User: The target is a C_GCAxxG_C_C family protein from Eubacteriales: MKSIEERVAEIKDKHTRGYNCAQIVLCSYAEELGIDEETLFRISEGFGAGMGGMMQTCGAVTAMFMALGLANSSGDLQACDTKPQTMKKVRELAAEFEKKNGSIVCRELKGIDTGKVLRSCDGCIEDSIRILGEYLLDD
The starting design is a 77-residue minibinder: QNHNDKTPEEVIREAREAVEYFKENPGYTQAEIFSADKELLRELKRRFKRELGNDPNIEYYILIDEDGGYVLQVYKF

Predicted structure:
């Protein structure tokens, strides 16, 4: 099992290979999520650059949300009983990211309208890996 | 991150590598090139435009970095 620091160290290589920010964050936890990495890579592909390049919610942040669904949901198609808990954890992790960085929106984080970067792309990925890891790797 | 410690030669090398990645790998869609030297980044932006063409799907920004200094962001939709 990889440490959080080992996962963070892989960010640059994965970016160079063509992973987007959502793919890097989500795939970093494939073992813990119990899903093969190829499946995680495919489902997260559309969330890069703030969802399909729209620069809305940061892909690293939306990857945290996908991971929370996989980790927290019962998957009970009849009961449908874990949505409030999952959505509460989404809000908690999003709030932690926003408290650190000032936004969860890709365009705002990149600083395009203001002229000043709030957080670099690799920084957003690192922060999401650490925030998600605290939740998933908590002993 | 100590991005402002880079020599001009390191910044130029990183920019050259990024241009090659954009040309060779369709999955490589964003780059961030950091420097304390804004004019160097303007020169590198001109080089990116020459090498990658005037593709309307590629956007370029030179912004103040979070830790001071500057970043050239190159983004392909």
């Amino acid at each position: 099992m990889k440490s959080i620091e080992e996962r963070v160290a892989e960010i640059k290589d994965k970016h160079t290979r063509g992973y987007n920010c959502a793919q890097i964050v989500l795939c970093s936890y494939a073992e813990e999520l119990g899903i093969d990495e190829e499946t995680l890579f495919r489902i997260s592909e559309g969330f890069g650059a703030g969802m399909g390049g729209m620069m809305q919610t940061c892909g690293a942040v939306t990857a945290m949300f996908m991971a929370l669904g996989l980790a927290n949901s019962s998957g009970d198609l009849q009961a449908c009983d874990t949505k409030p808990q999952t959505m509460k954890k989404v809000r908690e992790l999003a709030a932690e990211f926003e408290k650190k960085n000032g936004s969860i929106v890709c365009r705002e984080l990149k600083g395009i309208d203001t002229g000043k970067v709030l957080r670099s792309c690799d920084g957003c990925i690192e922060d999401s890996i650490r925030i998600l890891g605290e939740y998933l790797l908590d002993d | 991150q100590n991005h402002n410690d880079k020599t001009p030669e390191e910044v130029i090398r990183e920019a050259r590598e990024a241009v090659e990645y954009f040309k060779e790998n369709p999955g490589y869609t964003q780059a961030e090139i950091f420097s304390a030297d804004k004019e160097l980044l303007r020169e590198l932006k001109r080089r990116f435009k020459r090498e990658l063409g005037n593709d309307p799907n590629i956007e370029y920004y030179i912004l103040i970095d979070e830790d001071g200094g500057y970043v050239l962001q190159v983004y392909k939709f």
Where do they meet?

Expert: The site spans target residues H15 to G18, a patch around G53 and M55, and the stretch from K110 to I125, much of it loop. The binder meets it with its first helix, three strands and nearby loops. All structures and binding outcomes here are computed, not measured.

User: Would mutating the binder's Y to D at position 21, L to F at 63 and I to S at 64 outcompete the starting design?

Expert: No, it is predicted to lose badly. Originally, Y21 rests on target T16, L63 lies against G115 and V117, and I64 pairs its backbone with theirs. The variant has no reliable pose, and the mutations cannot be judged separately.

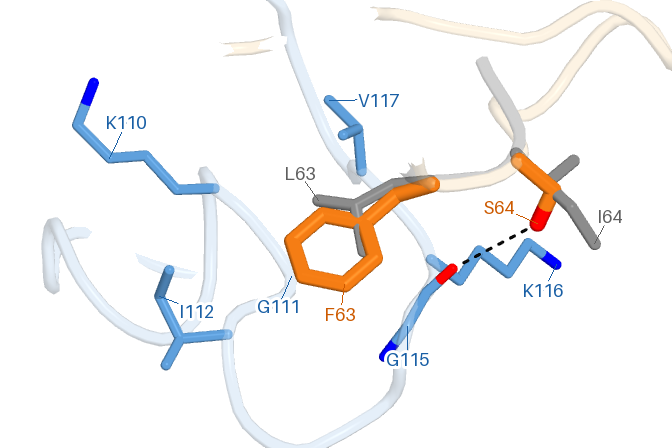
L to F at 63 and I to S at 64 near target G115 to V117, with old side chains gray, new ones orange and target residues blue. The close-ups each come from a single predicted structure, whose polar contacts are dashed; the description keeps to bonds found in a majority of the models.

User: Is Q to L at position 30 with F to Y at 77 an upgrade or a downgrade?

Expert: A large predicted downgrade. Q30, on the first strand, hydrogen bonds to target H15 and touches C121, while the terminal F77 meets M55. Leucine cannot make that side-chain bond, a possible cause, but no dependable complex emerges.

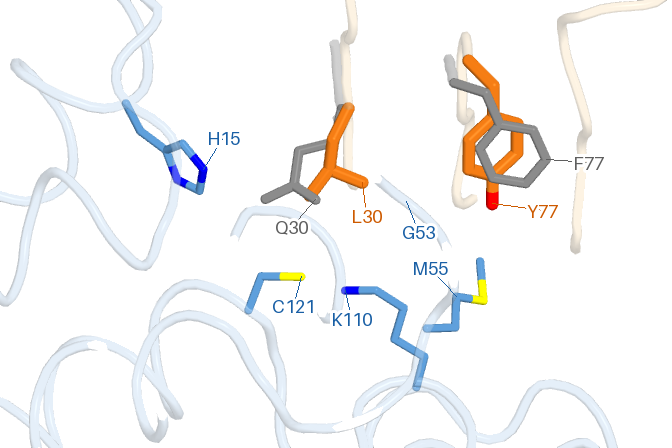
Q to L at 30 and F to Y at 77, with target H15, M55 and C121.

User: Is L to A at position 63 deleterious?

Expert: No, it is predicted to be advantageous and becomes the current lead. Alanine keeps this second-strand position against target G115, although its V117 contact and binder D65's backbone bond to K116 disappear. A small side chain may sit more comfortably against the target loop.

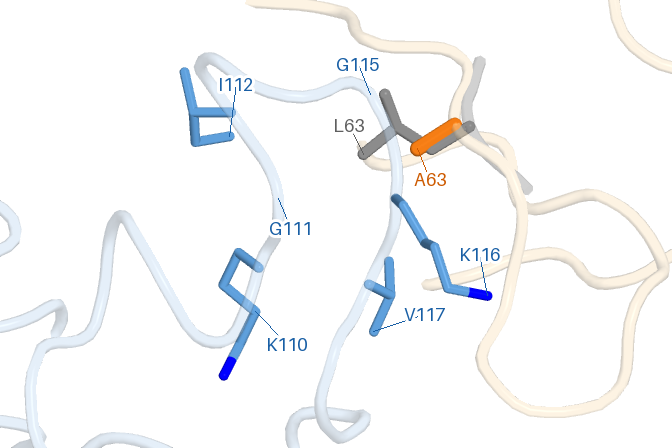
L to A at 63, beside target G115 and V117.

User: Does the current lead attach better after Q to R at position 30?

Expert: No, it is predicted to attach far less well. Q30 lies against target C121 in the current lead, and the longer, charged arginine yields no trustworthy pose. The contacts do not explain why.

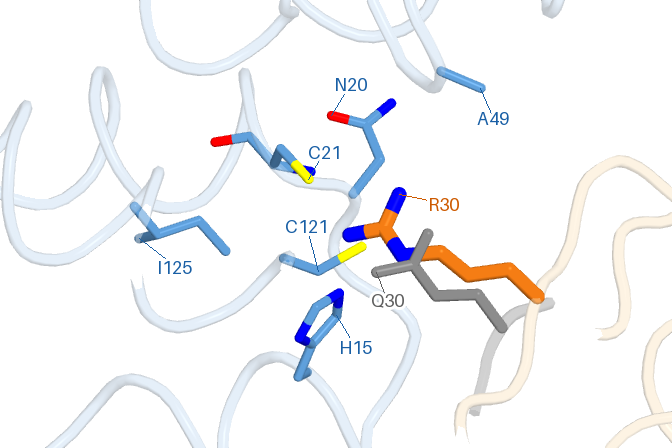
Q to R at 30, near target H15 and C121.

User: Is binding impaired by Y to F at position 28 with Q to R at 30?

Expert: Yes, severely, in the prediction. Loop residue Y28 touches target T16 beforehand, and Q30 touches C121. The variant finds no settled position, as with R30 alone.

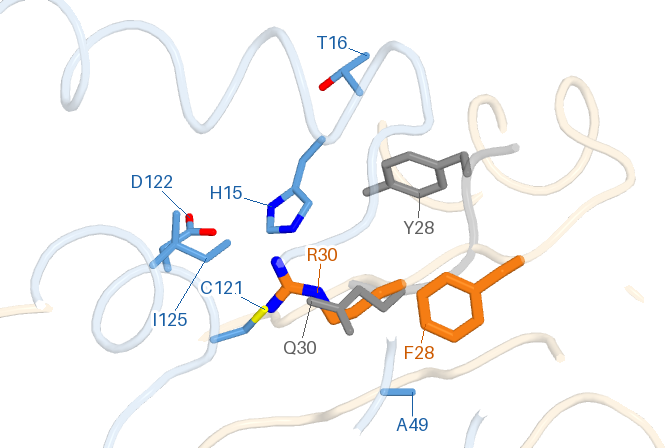
Y to F at 28 and Q to R at 30, laid onto the earlier pose near target T16 and C121.

User: Would D to Q at position 65, E to K at 66 and Q to R at 73 outcompete the current lead?

Expert: No, it would likely lose heavily. D65 only grazes the target, but E66 forms a salt bridge with target R119, and Q73 hydrogen bonds to K110's backbone. No clear pose remains. Placing positive charges near those basic residues plausibly causes repulsion.

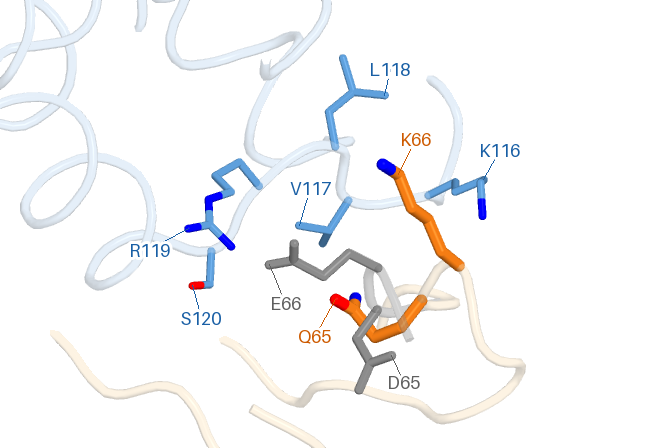
D to Q at 65 and E to K at 66, laid onto the earlier pose near target K116 to S120.

User: Is G to T at position 27, D to N at 65 and F to V at 77 an upgrade or a downgrade?

Expert: A steep predicted downgrade. G27 skims target G18, D65 skims K116 and V117, and F77 now rests on G53. Losing glycine's flexibility or phenylalanine's broad surface could matter, but no reliable complex shows which.

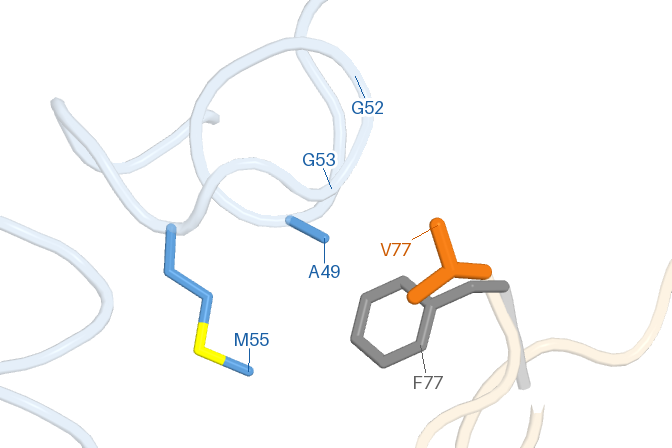
F to V at 77, near target G53 and M55.

User: Is Y to D at position 75 deleterious?

Expert: Yes, it is predicted to be. This third-strand position trades packing on target M55 for a salt bridge with K110, and binder Q73 gains contact with K110 too. In this design, those gains apparently do not repay the lost packing.

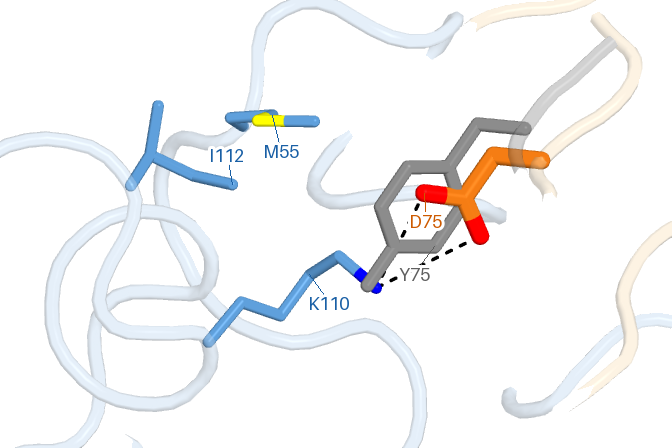
Y to D at 75, with target M55 and K110.

User: Does the binder attach better with just Y to F at position 28?

Expert: No, less well, by prediction. Both rings rest on target T16, and an unfavorable approach between binder E32 and target D122 even disappears. Tyrosine's hydroxyl seems useful, though the contacts do not show how.

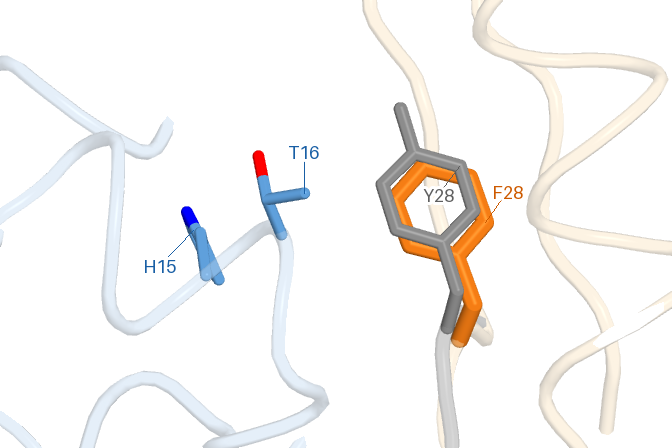
Y to F at 28, beside target H15 and T16.

User: Is binding impaired by V to W at position 71 with Q to W at 73?

Expert: Yes, the prediction is much poorer. V71 brushes target V117, and Q73 bonds to K110's backbone. The variant cannot be placed with confidence, perhaps because the bulky rings crowd the third strand's face.

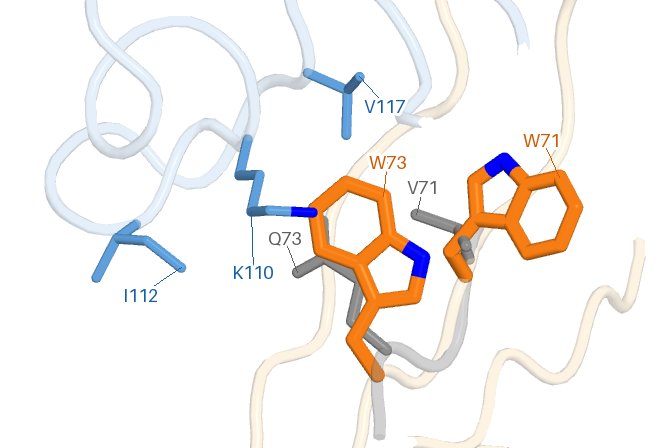
V to W at 71 and Q to W at 73, near target K110 and V117.

User: Would E to D at position 32 outcompete the current lead?

Expert: No, it is expected to lose by far. On the first strand, E32 touches target S120 and C121 and bonds to C121's backbone, despite the like charge of D122 nearby. The shorter aspartate holds no steady contact. Binder Y21, N25 and Y28 also leave target T16, with Y28 meeting A49 instead, suggesting the binder shifts.

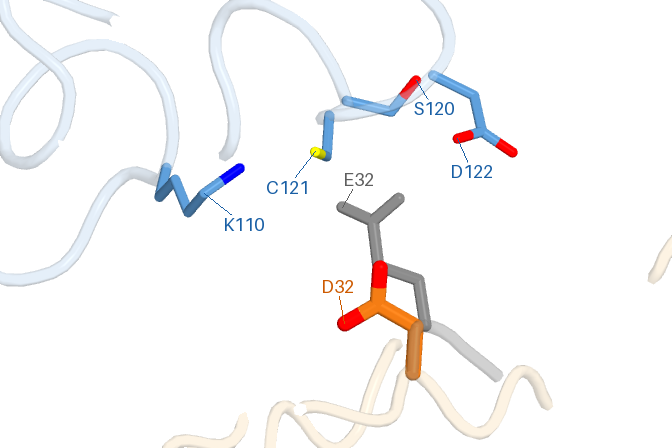
E to D at 32, near target S120 to D122.

User: Is E to L at position 32, Y to M at 61 and F to L at 77 an upgrade or a downgrade?

Expert: A major predicted downgrade. The mutations remove the side chain that bonds to target C121, along with the rings lying on I112 and G53. No credible pose remains, and any of them could be responsible.

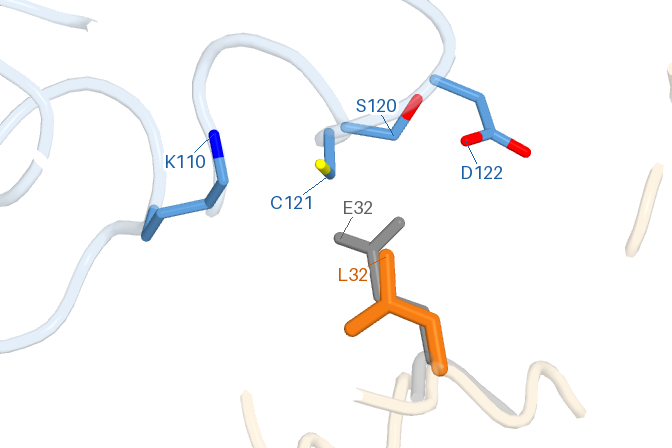
E to L at 32, laid onto the earlier pose near target S120 to D122.

User: Is Y to V at position 28, A to N at 63 and F to T at 77 deleterious?

Expert: Yes, strongly so in the model. The original residues rest on target T16, G115 and G53, respectively. Shrinking the rings and putting a polar group against G115 may all cost packing, but the variant's placement is too uncertain to tell.

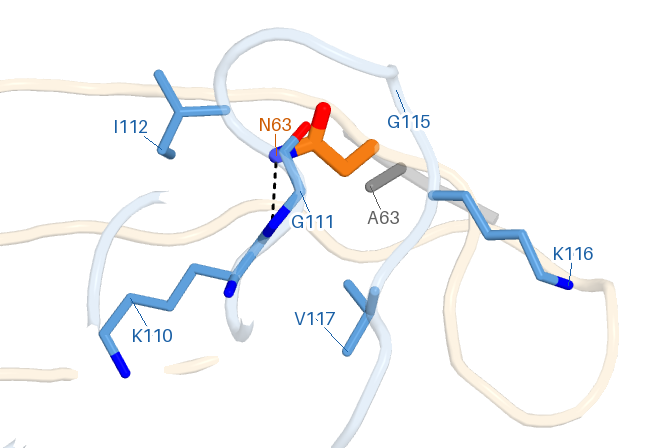
A to N at 63, beside target G115 and V117.

User: Does the binder attach better after E to I at position 32?

Expert: No, it is predicted to attach less well. Isoleucine removes the like charge near target D122, but loses the C121 bond and keeps no lasting contact. Binder N25 and Y28 again release T16, so E32 seems to steady this design.

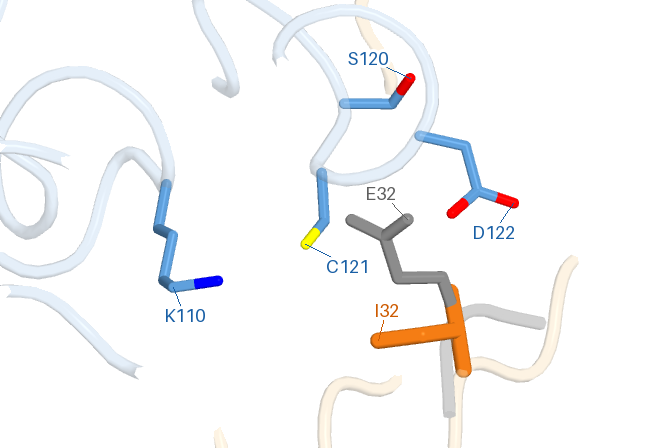
E to I at 32, near target S120 to D122.

User: Is binding impaired by E to D at position 32 with Q to R at 73?

Expert: Yes, greatly, by prediction. The residues bonding to the backbones of target C121 and K110 both change, leaving no reliable pose. D32 is already costly alone here, so arginine's share is unclear.

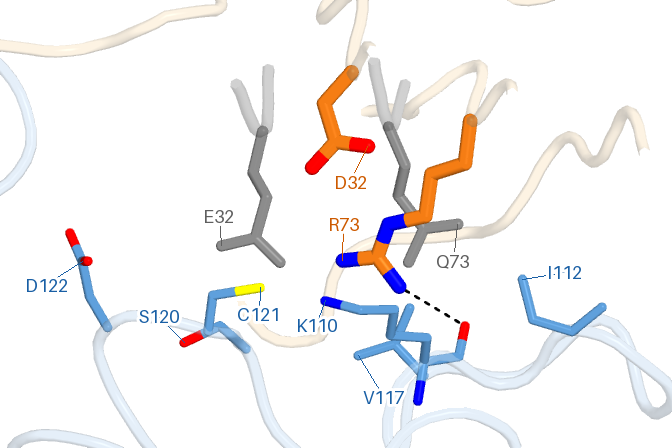
E to D at 32 and Q to R at 73, near target K110 and C121.

User: Would D to L at position 65 with F to K at 77 outcompete the current lead?

Expert: No, it would plausibly lose. L65 turns a glancing touch into packing on target V117, but K77 gives up G53, and binder E66 loses its hold on R119 and S120. The new hydrophobic contact seems too little compensation.

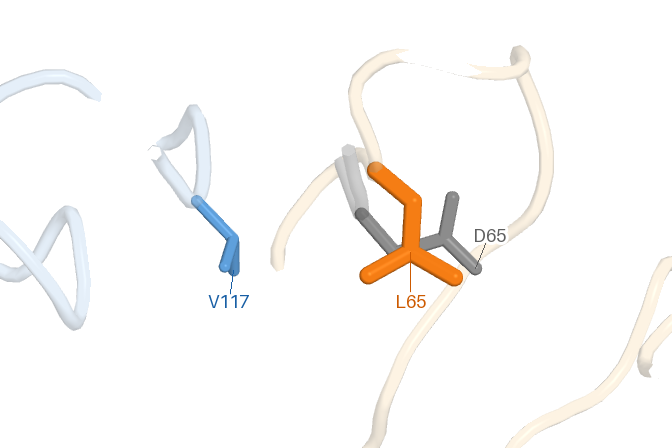
D to L at 65, beside target V117.

User: Is Y to R at position 21, Q to R at 30 and A to S at 36 an upgrade or a downgrade?

Expert: A predicted upgrade, and it becomes the current lead. R21 keeps the helix on target T16. R30 retains C121, adds packing and a backbone hydrogen bond with H15, and forms a salt bridge with D122. Binder E66 gains L118, while position 36 still makes no steady contact. Since R30 alone fares badly, it apparently needs R21, S36 or both.

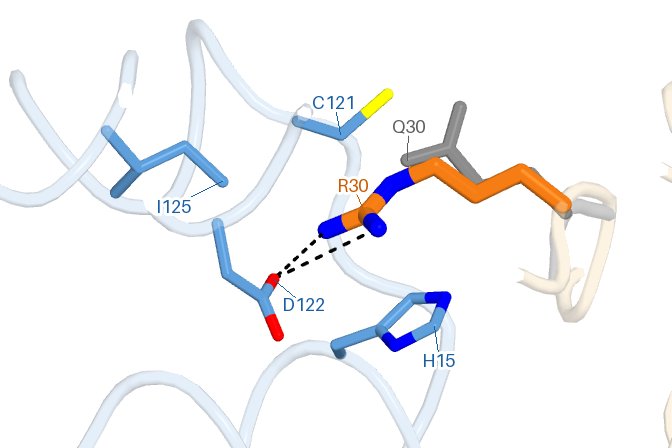
Q to R at 30, with target H15, C121 and D122.

User: Is E to D at position 32 with Y to D at 75 deleterious?

Expert: No, the pair is predicted to be advantageous and becomes the current lead. D32 only grazes target S120 and C121, giving up the backbone bond but easing the like-charge approach to D122. D75 swaps packing on M55 and K110 for a salt bridge with K110. Binder Q73 gains contact with K110 and Y61 picks up M55, though E66 releases L118.

Each mutation loses alone on the earlier lead. Perhaps R30 now secures the C121 region and Y61 covers for the missing tyrosine, but the pairing and the changed background cannot be separated.

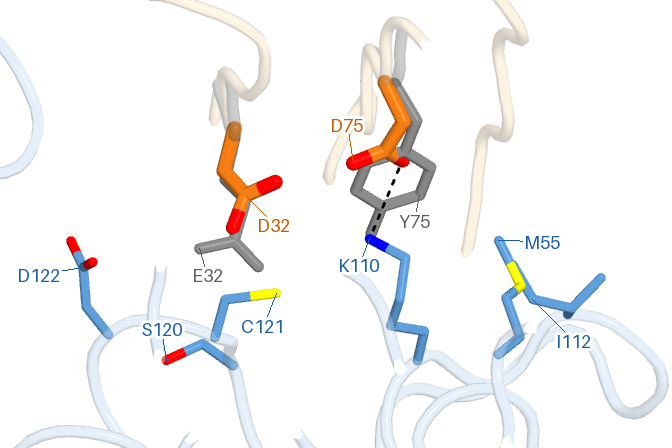
E to D at 32 and Y to D at 75, with target M55, K110 and S120 to D122.

User: Which design is best overall?

Expert: That last one, predicted to bind far better than the start, with a confidently modelled interface. It carries R21, R30, D32, S36, A63 and D75: QNHNDKTPEEVIREAREAVERFKENPGYTRADIFSSDKELLRELKRRFKRELGNDPNIEYYIAIDEDGGYVLQVDKF

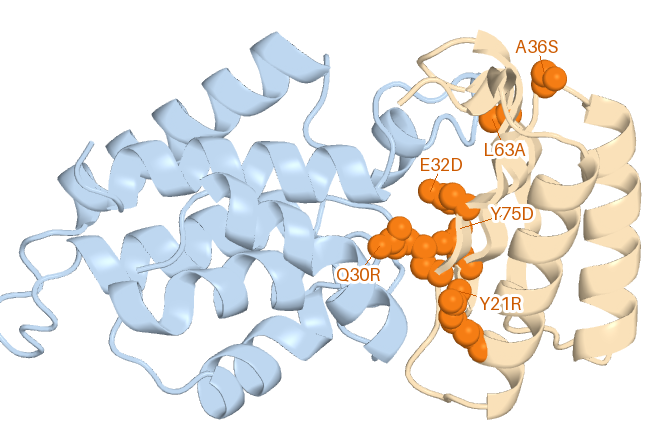
The final complex, with the target pale blue, the binder pale orange and side chains that differ from the start as orange spheres.

User: What does this target want from a binder?

Expert: The predictions favor backbone pairing between binder I64 and target G115 and V117, with a small side chain next door at 63. They favor complementary charges: binder R30 against target D122, E66 against R119, and D75, beside the polar Q73, against K110. Binder R21, N25 and Y28 hold the region around target T16, with tyrosine preferred over phenylalanine at 28. Aromatic rings at 61 and 77 cover target I112, M55 and G53.

Designs with positive charges at 66 or 73, tryptophans at 71 and 73, or replacements for F77 all fare poorly, though only combinations support those cautions. Above all, the predictions argue against adding R30, D32 or D75 in isolation, since each appears in an improved design only alongside other mutations.